# A minibinder at an acidic loop of an AbiEi family antitoxin domain

An isoleucine, set in a loop between a pair of acidic residues and a proline, was the most distinctive residue of the binding site. The target was a type IV toxin-antitoxin system AbiEi family antitoxin domain-containing protein from Actinomycetota, and the binder was a helical miniprotein of 90 residues. All structures and binding outcomes described here were computational predictions, and none was measured.

Target sequence: MGTTALPTGLPELFSYTDARRHGLSDRQLRNLNEQGAIERIGRGLFSVTTLDADPDLIEAAFRDERATICLTSALARHELTDEIPATIDLALPRGTRAPATSAPITWHKFDPKTFDLGRDEVDVGAGYRIGLYSAERSICDAFRLRHLEGTEQAVDALKRWLRRPGSQPSQLLALAAEMGPKASEPIRSALQILL

Starting binder sequence: SKALEEFVRIAAMQAFILARQLYRLTQKGDKEAERKLKKLQKLFRKAIKALRKYKRSGSEKDYKEAKRLAEEAKAFADEVKAYNEEKAKQ

Co-folded model of the target and the binder:
Amino acid sequence: MGTTALPTGLPELFSYTDARRHGLSDRQLRNLNEQGAIERIGRGLFSVTTLDADPDLIEAAFRDERATICLTSALARHELTDEIPATIDLALPRGTRAPATSAPITWHKFDPKTFDLGRDEVDVGAGYRIGLYSAERSICDAFRLRHLEGTEQAVDALKRWLRRPGSQPSQLLALAAEMGPKASEPIRSALQILL
Amino acid sequence: SKALEEFVRIAAMQAFILARQLYRLTQKGDKEAERKLKKLQKLFRKAIKALRKYKRSGSEKDYKEAKRLAEEAKAFADEVKAYNEEKAKQ
């Protein structure tokens, strides 16, 4: 539809009353929502999407659409670690040149044959999407790379995941088998100890 | 309890962005940004850990501690946001 601009001075988190005070009609709010510029959080409550938008992720998505949040950054999004990373962990397929970015990104090159296993896409604002590995795929990556990324982190993530309602170790092992022995063998061993 | 979980989730998402902004400033030699980055990370680790403890126990004591730490972490994040915005003008 037509483009509606966000009014200057609109708070990042705003009510219906705030919107009206800044000159937005019901139709304009609907247009902004359909365009992804705002998000309805609850009844009569909205946020500017840039409140949830991450300009570093938007840059990454623009530079290479296959960029995928991985490892510590994915674990944090899945609440499988307490860490607040100071860079973004993003995967690209092995053989891809990592683009130059102003964003502080740690690039990881993953096997193209399994790159899409457990890969979902998430909105990052302004109509851009980026990949995010599932909790289960992120555990697989944590274990297969544990000698580089830390065995303690991998084990802690698995422990937390096992406590989540609905976690099914057989489904994790099936995914790990698709990833290969570097993931499946250590996860099987860890489960024998933790279960 | 769902409200606290959502509060922490939103605040942590903002903290990820703020941490990277502080990291950039630190790379340029801003020692105050380095100090703020460490404090931001520490406060959010404490808040997330406290929320996890509350989610396991369900106790009112753990809820109050998680809420206190979450509010402290968010207040500092707001301070960092203002700092980063001021630095962006320079």
């Amino acid at each position: 539809m037509g483009t509606t601009a966000l009014p200057t001075g609109l708070p990042e988190l705003f009510s219906y009353t705030d919107a009206r005070r800044h000159g937005l009609s019901d139709r304009q709010l609907r247009n902004l929502n359909e365009q992804g510029a705002i998000e309805r959080i609850g009844r009569g409550l909205f946020s500017v999407t840039t409140l949830d938008a991450d300009p570093d992720l938007i840059e990454a998505a623009f530079r290479d659409e296959r960029a995928t949040i991985c490892l510590t950054s994915a674990l944090a999004r899945h609440e499988l670690t307490d860490e607040i990373p100071a860079t973004i962990d993003l995967a690209l397929p092995r053989g891809t040149r990592a683009p130059a970015t102003s964003a502080p990104i740690t690039w990881h090159k993953f096997d193209p044959k399994t790159f899409d296993l457990g890969r979902d896409e998430v909105d990052v604002g302004a109509g851009y999407r980026i990949g995010l590995y599932s909790a289960e795929r992120s555990i697989c990556d944590a274990f297969r790379l544990r000698h580089l990324e830390g065995t303690e982190q991998a084990v802690d993530a698995l422990k937390r995941w096992l406590r989540r309602p609905g976690s099914q170790p057989s489904q994790l092992l099936a995914l790990a088998a698709e990833m290969g022995p570097k993931a499946s063998e250590p996860i099987r061993s860890a489960l024998q100890i933790l279960l | 309890s769902k409200a606290l979980e959502e509060f922490v989730r939103i605040a942590a998402m903002q903290a990820f962005i703020l941490a990277r902004q502080l990291y950039r400033l630190t790379q340029k030699g801003d020692k105050e940004a380095e100090r703020k980055l460490k404090k931001l990370q520490k406060l959010f680790r404490k808040a997330i850990k406290a929320l996890r403890k509350y989610k396991r126990s369900g106790s009112e004591k753990d809820y109050k501690e998680a809420k206190r730490l979450a509010e402290e972490a968010k207040a500092f994040a707001d301070e960092v946001k203002a700092y980063n915005e001021e630095k962006a003008k320079q």

In the starting model, the binder's F16 and F44 lay against this isoleucine, target I84. Binder helix 1 ran past target P85, A86 and T87 toward P104, while helix 2 faced target D82 and E83. Each variant was made from, and compared with, the best design so far, called the reference.

## Helix 1 along the target loop

The replacement R20→N greatly reduced predicted binding. In helix 1, the binder's arginine had formed salt bridges with target D54 and D56 and rested against T87, I88 and P104. Asparagine is shorter and neutral, so it could not be expected to reproduce those charge pairs. The variant could not be placed reliably on the target, which left its own contacts unknown.

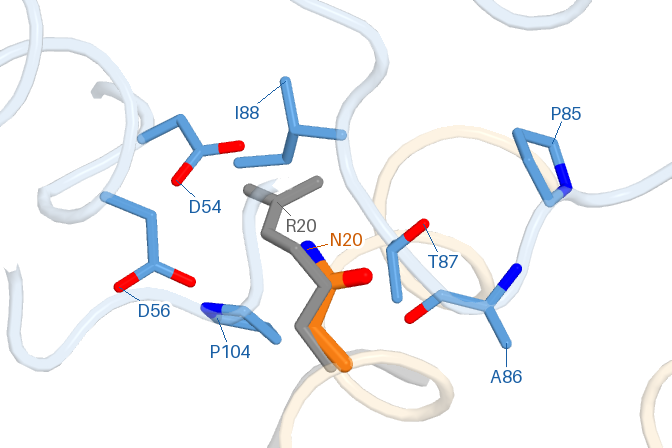
Binder R20→N near target D54, D56, T87, I88 and P104, with the old side chain in gray, the new one in orange and target residues in blue. Here and below, any dashes link polar atoms that lie close in one sampled model; the discussion ignores those that don't recur across predictions.

With Y23→F, one turn further along the helix, predicted binding was essentially unchanged. Phenylalanine covered target A86, T87 and P104 just as tyrosine had, suggesting that the ring made the contact and the hydroxyl added little. Tyrosine was retained.

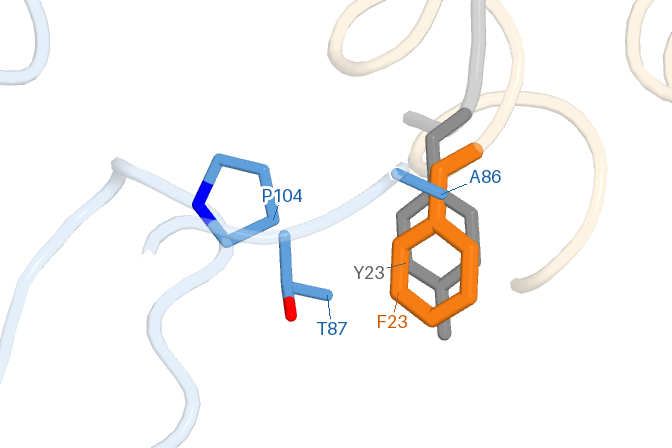
Binder Y23→F beside target A86, T87 and P104.

The A19→Q variant scored far below the reference and gave no dependable model of the complex. The binder's alanine, also in helix 1, had only grazed target I84, P85 and A86. Its slight contact did not necessarily mean there was spare room, and the longer, polar glutamine probably crowded the loop.

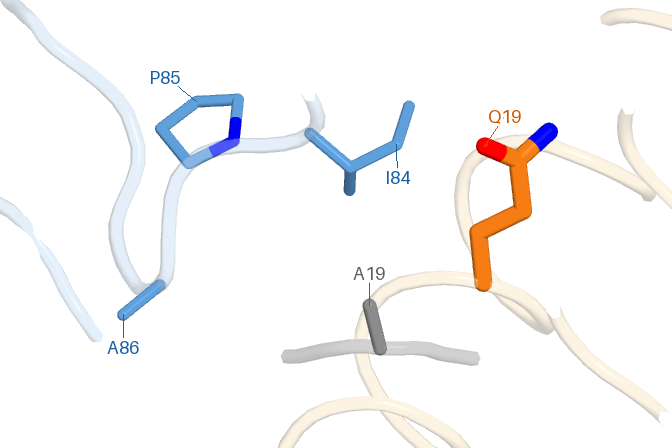
Binder A19→Q facing target I84, P85 and A86.

## Helix 2 and the flanking charges

After R45→H, predicted binding was weaker. The binder's arginine had lain across target D82 and E83 and formed a salt bridge with E83, whereas histidine touched only D82. The loss of E83 may have contributed, but the fit of a rigid ring at this position could equally have been responsible.

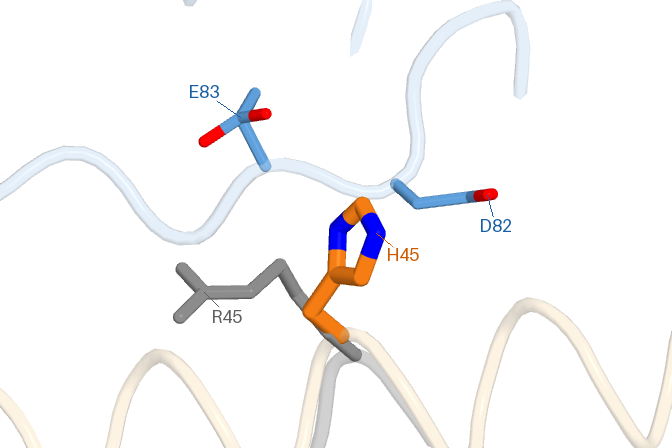
Binder R45→H next to target D82 and E83.

Together, Q41→K and R56→D were predicted to destabilize the complex severely. The binder's Q41 had made a hydrogen bond to the backbone of target I84, and lysine merely leaned against that residue. At binder position 56, aspartate turned a like-charge approach to target R163 into a salt bridge. Binder R45 also stopped packing against target E83. The new charge pair evidently did not offset the other changes, although the effects of the two replacements could not be separated.

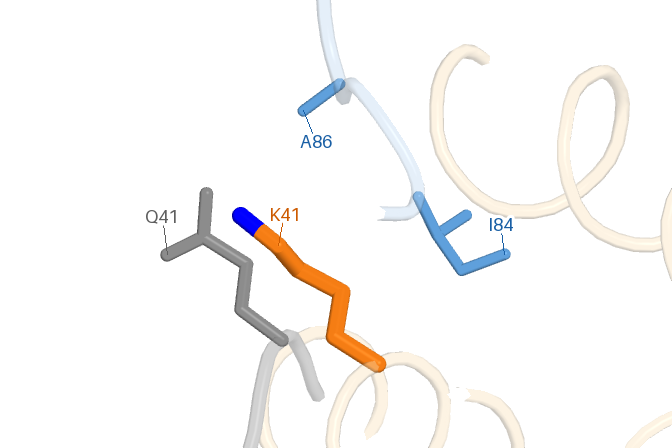
Binder Q41→K near target I84 and A86.

The replacement K81→Q, in helix 3, improved predicted binding. The binder's lysine had formed a salt bridge with target E12, away from the main site, while glutamine made no persistent contact with the target. The contacts did not explain the gain, though the result suggested that this outlying bridge was dispensable. The variant became the reference.

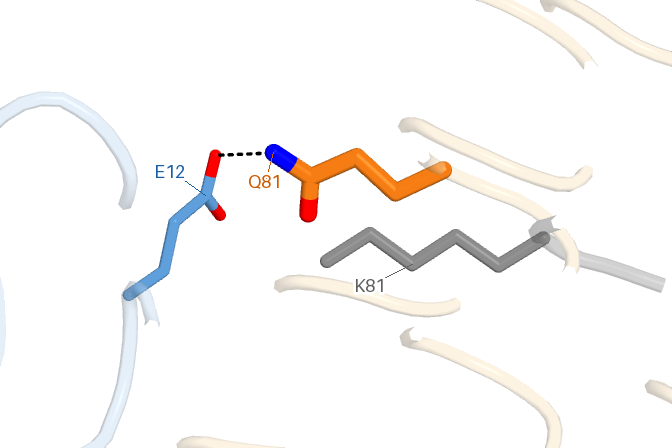
Binder K81→Q and target E12.

Combining Q41→H with R52→Y gave much weaker predicted binding and no reliable placement of the binder. Both positions lay in helix 2. Q41 had been hydrogen-bonded to the backbone of target I84, and R52 had paired with target D82 while lying against the like-charged R160. Histidine has less reach than glutamine and tyrosine has no positive charge, so either replacement could have been responsible.

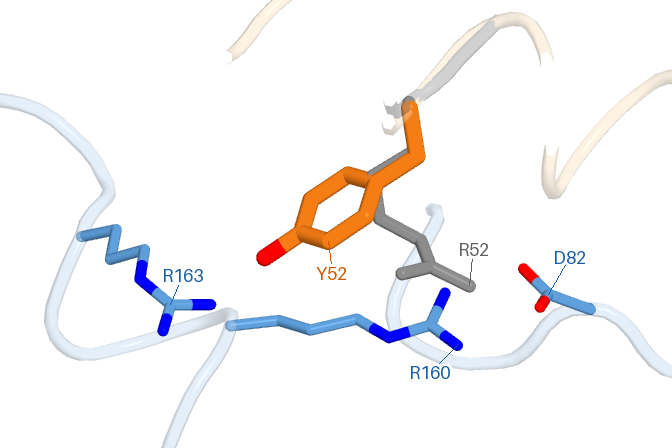
Binder R52→Y near target D82, R160 and R163, with the variant laid onto the earlier design's pose.

## Position 20 and sites elsewhere in the bundle

Made on the reference carrying Q81, R20→N scored far below it. This time the complex could be modelled, and the binder's asparagine touched only target P104. The salt bridges to target D54 and D56 were gone, as was the contact with T87 and I88. With nothing gained in exchange, these losses plausibly accounted for the decline.

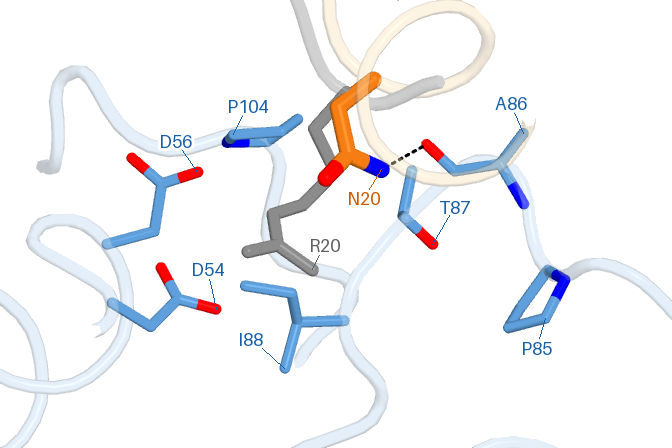
Binder R20→N among target D54, D56, A86, T87, I88 and P104.

The pair Q14→K and Q81→K underperformed the reference in silico. Neither binder position, in helix 1 and helix 3 respectively, held a lasting contact with the target before or after, so the restored lysine did not recover its bridge to target E12. Elsewhere, binder I17 came to rest against target D54, and R45 lost its packing with target E83. The result agreed with the earlier preference for glutamine at binder position 81, but could not be assigned to either replacement.

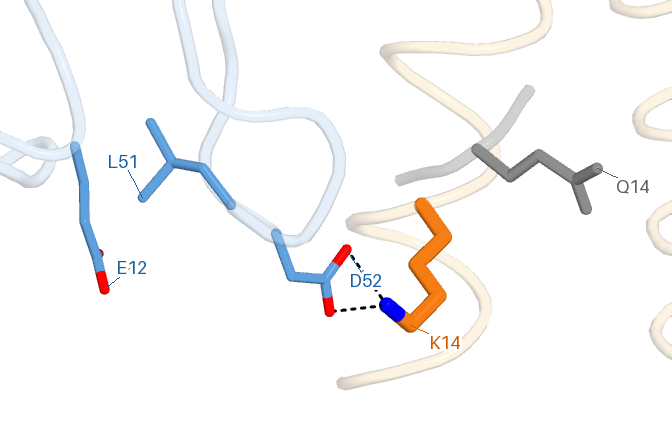
Binder Q14→K with target E12, L51 and D52.

When R20→Q was combined with K74→R, predicted binding was sharply reduced, and the binder's placement was uncertain. K74, in binder helix 3, had not engaged the target, and arginine preserved its charge. The likelier cause was therefore the glutamine, which could not supply the salt bridges that R20 had made with target D54 and D56, although it was not tested alone.

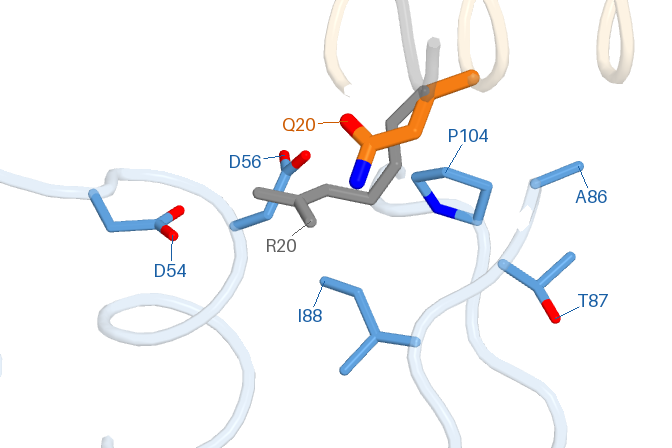
Binder R20→Q near target D54, D56, T87, I88 and P104.

The single replacement R20→Y was predicted to destabilize the complex greatly, and it yielded no trustworthy pose. An aromatic ring might in principle have covered target I88 and P104, as the arginine's chain had. However, it offered no charge to target D54 and D56, and may have been too broad for the space.

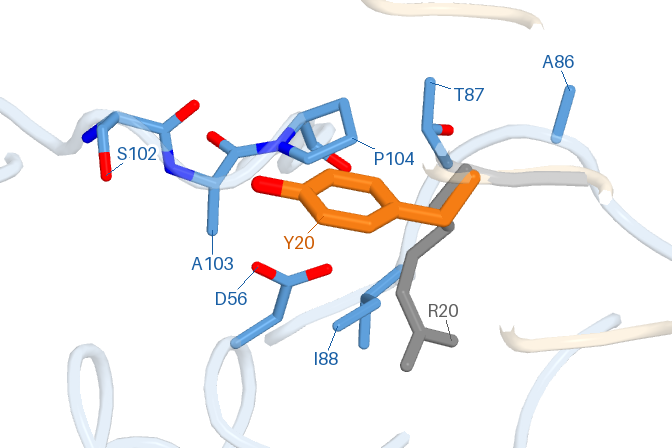
Binder R20→Y near target D56, T87, I88 and P104, with the variant laid onto the earlier design's pose.

With R20→N and I48→G together, predicted binding was stronger. The binder's asparagine gave up the arginine's salt bridges, but now formed a hydrogen bond to the backbone of target A86 and lay against I88 and P104. In helix 2, I48 had pressed on target D82, which glycine only brushed. Binder A15 and Q41 gained packing with target I84, and I17 with target D54, while L37 lost contact with target A86.

Because R20→N alone had scored far below the same reference, the glycine made the difference in this pairing, although it was never tested with R20 in place. One interpretation was that removing the isoleucine's bulk let the binder settle differently, bringing the short asparagine within reach of the target backbone. Both replacements were carried forward.

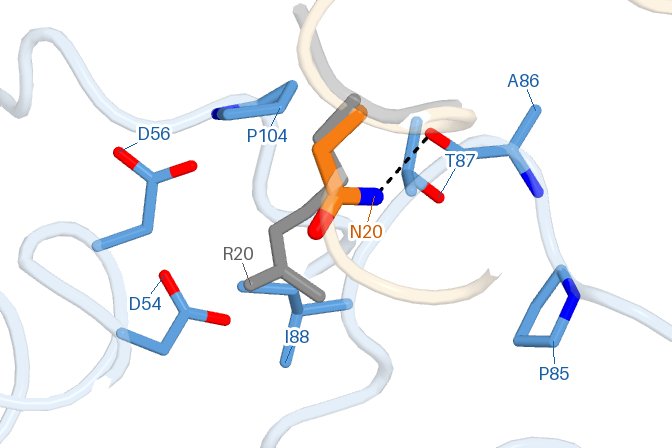
Binder R20→N beside target D54, D56, A86, I88 and P104.

## Around the isoleucine and the acidic loop

The A12→R variant outperformed the reference in silico. In helix 1, the binder's alanine had made only glancing contact with target I84. Arginine reached the backbone of target A76, T81 and D82 and formed hydrogen bonds there. Its guanidinium group can donate to several carbonyl oxygens at once, and the nearby acidic residues probably suited its charge. This variant became the reference.

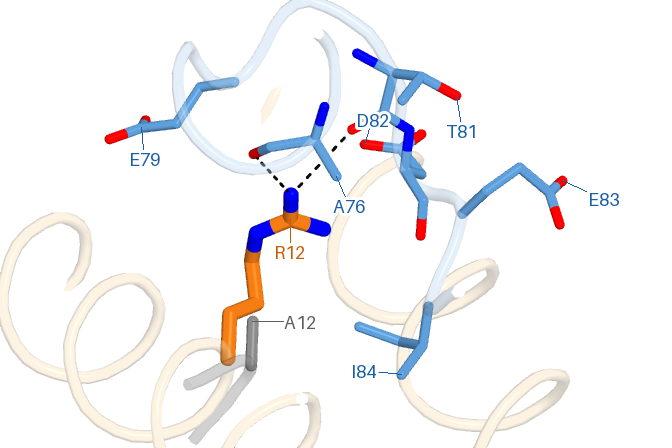
Binder A12→R with target A76, T81, D82 and I84.

Replacement R45→K left predicted binding about the same. The binder's lysine kept the contact with target D82 and E83, including the salt bridge to E83, as expected of another long, positive side chain. Binder R12 gained contact with target I84, and binder R56 no longer approached target R163. The reference kept R45.

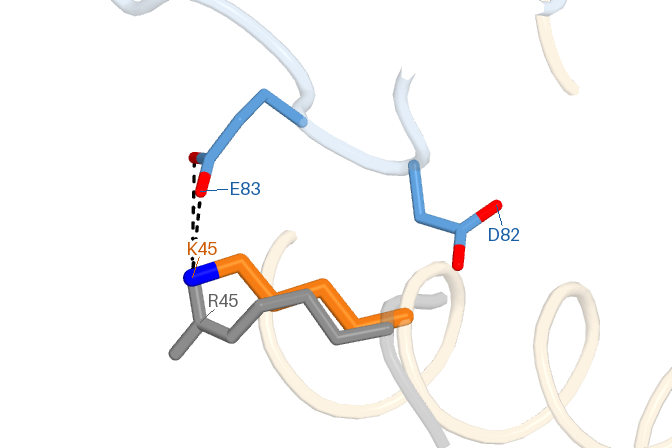
Binder R45→K alongside target D82 and E83.

For R56→Y, predicted binding was effectively unchanged. The binder's arginine in helix 2 had sat near the like-charged target R163, and tyrosine made no sustained contact. Removing the apparent repulsion brought no benefit, perhaps because flexible charges at the rim of an interface are screened by water. The replacement was not kept.

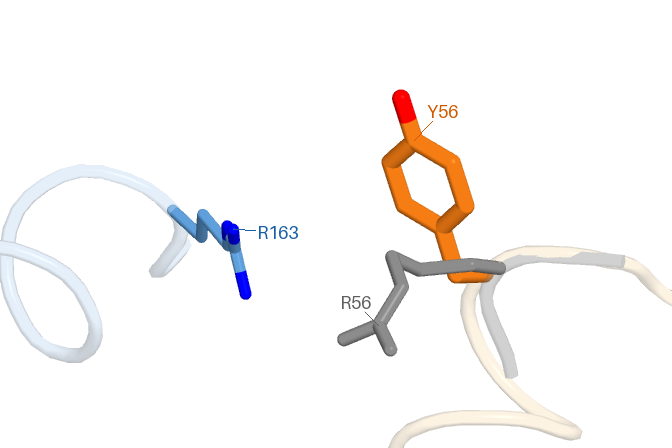
Binder R56→Y near target R163.

With Q41→W, predicted binding was much weaker. The binder adopted a different pose, in which tryptophan lay against target D52, A53 and D54, and the glutamine's hydrogen bond to the backbone of target I84 was lost. The bulky indole probably could not be accommodated beside the loop. Unlike the earlier variants at this position, this one isolated the cost of replacing Q41.

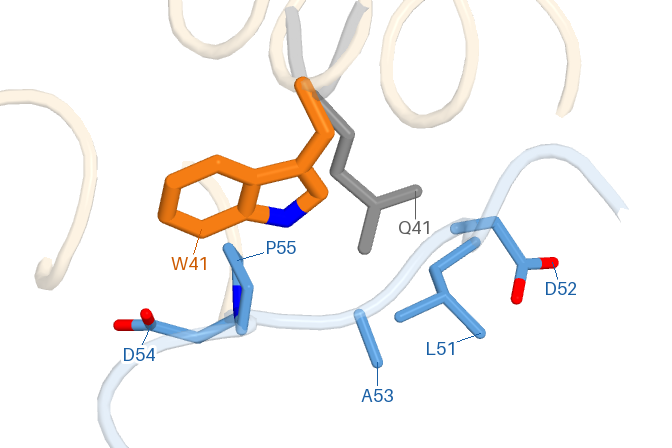
Binder Q41→W with target D52, A53 and D54, showing the old binder laid onto the new pose.

The R45→S variant scored level with the reference and was not adopted. The binder's serine made only faint contact with target D82 and none with E83. As with lysine, binder R12 gained contact with target I84 and binder R56 left the vicinity of target R163. The salt bridge to E83 thus appeared dispensable in this design. The earlier decline with histidine may have reflected its ring, or a greater reliance on that bridge in the starting design.

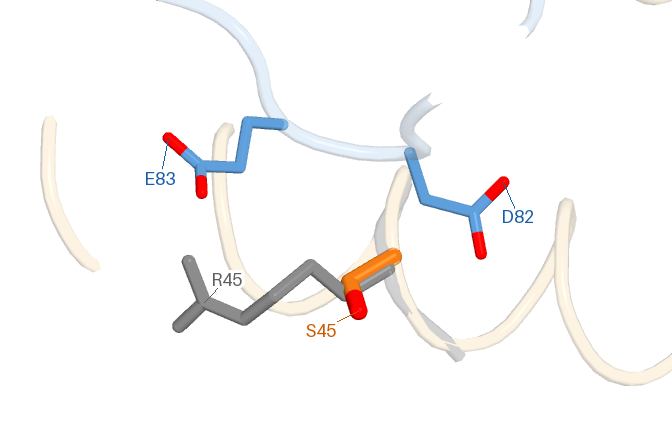
Binder R45→S next to target D82 and E83.

After R9→Y, in helix 1, predicted binding showed no clear change. The binder's arginine had scarcely reached target E79, whereas tyrosine rested against it. A ring laid on a charged residue at the edge of the site probably contributed little, and R9 was retained.

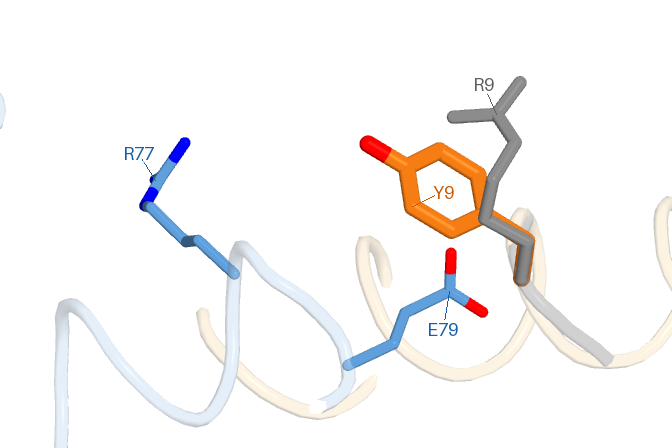
Binder R9→Y near target R77 and E79.

## The interface as a whole

The best design carried A12→R, R20→N, I48→G and K81→Q. It scored far above the starting binder, and its interface was predicted with confidence.

Final binder sequence: SKALEEFVRIARMQAFILANQLYRLTQKGDKEAERKLKKLQKLFRKAGKALRKYKRSGSEKDYKEAKRLAEEAKAFADEVQAYNEEKAKQ

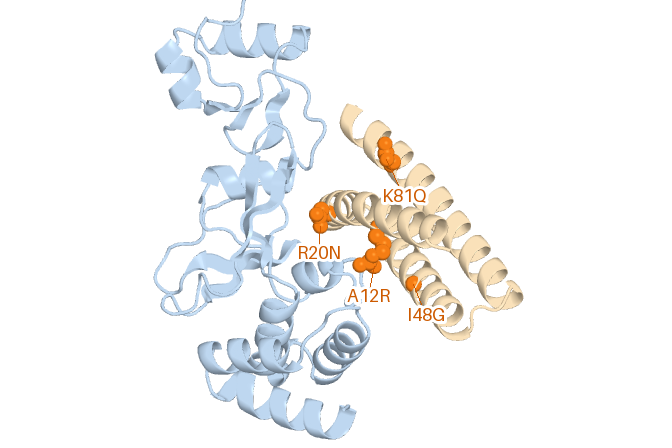
The whole final complex, with the target in pale blue, the binder in pale orange and the side chains that differ from the start as orange spheres.

The predictions favored a binder that surrounded target I84 with nonpolar side chains and made hydrogen bonds to the nearby backbone. Binder A15, F16 and F44 supplied the nonpolar cover, though none was varied. The hydrogen bonds came from a long, positive arginine at binder position 12, reaching target A76, T81 and D82, and from amides at positions 41 and 20, reaching target I84 and A86. Asparagine at 20 was favored only with glycine at 48; with isoleucine there, arginine outscored every alternative tried. Either tyrosine or phenylalanine at binder position 23 served to cover target A86, T87 and P104.

Salt bridges from binder R24 to target D56 and from R52 to target D82 persisted, but were not tested in isolation. Binder positions 9, 45 and 56 tolerated some change in the final design, and neutral glutamine was preferred to lysine at 81. The predictions argued against enlarging A19, replacing Q41, or placing histidine at 45. They also gave little reason to pursue salt bridges at the rim, least of all at the expense of a hydrogen bond to the central loop.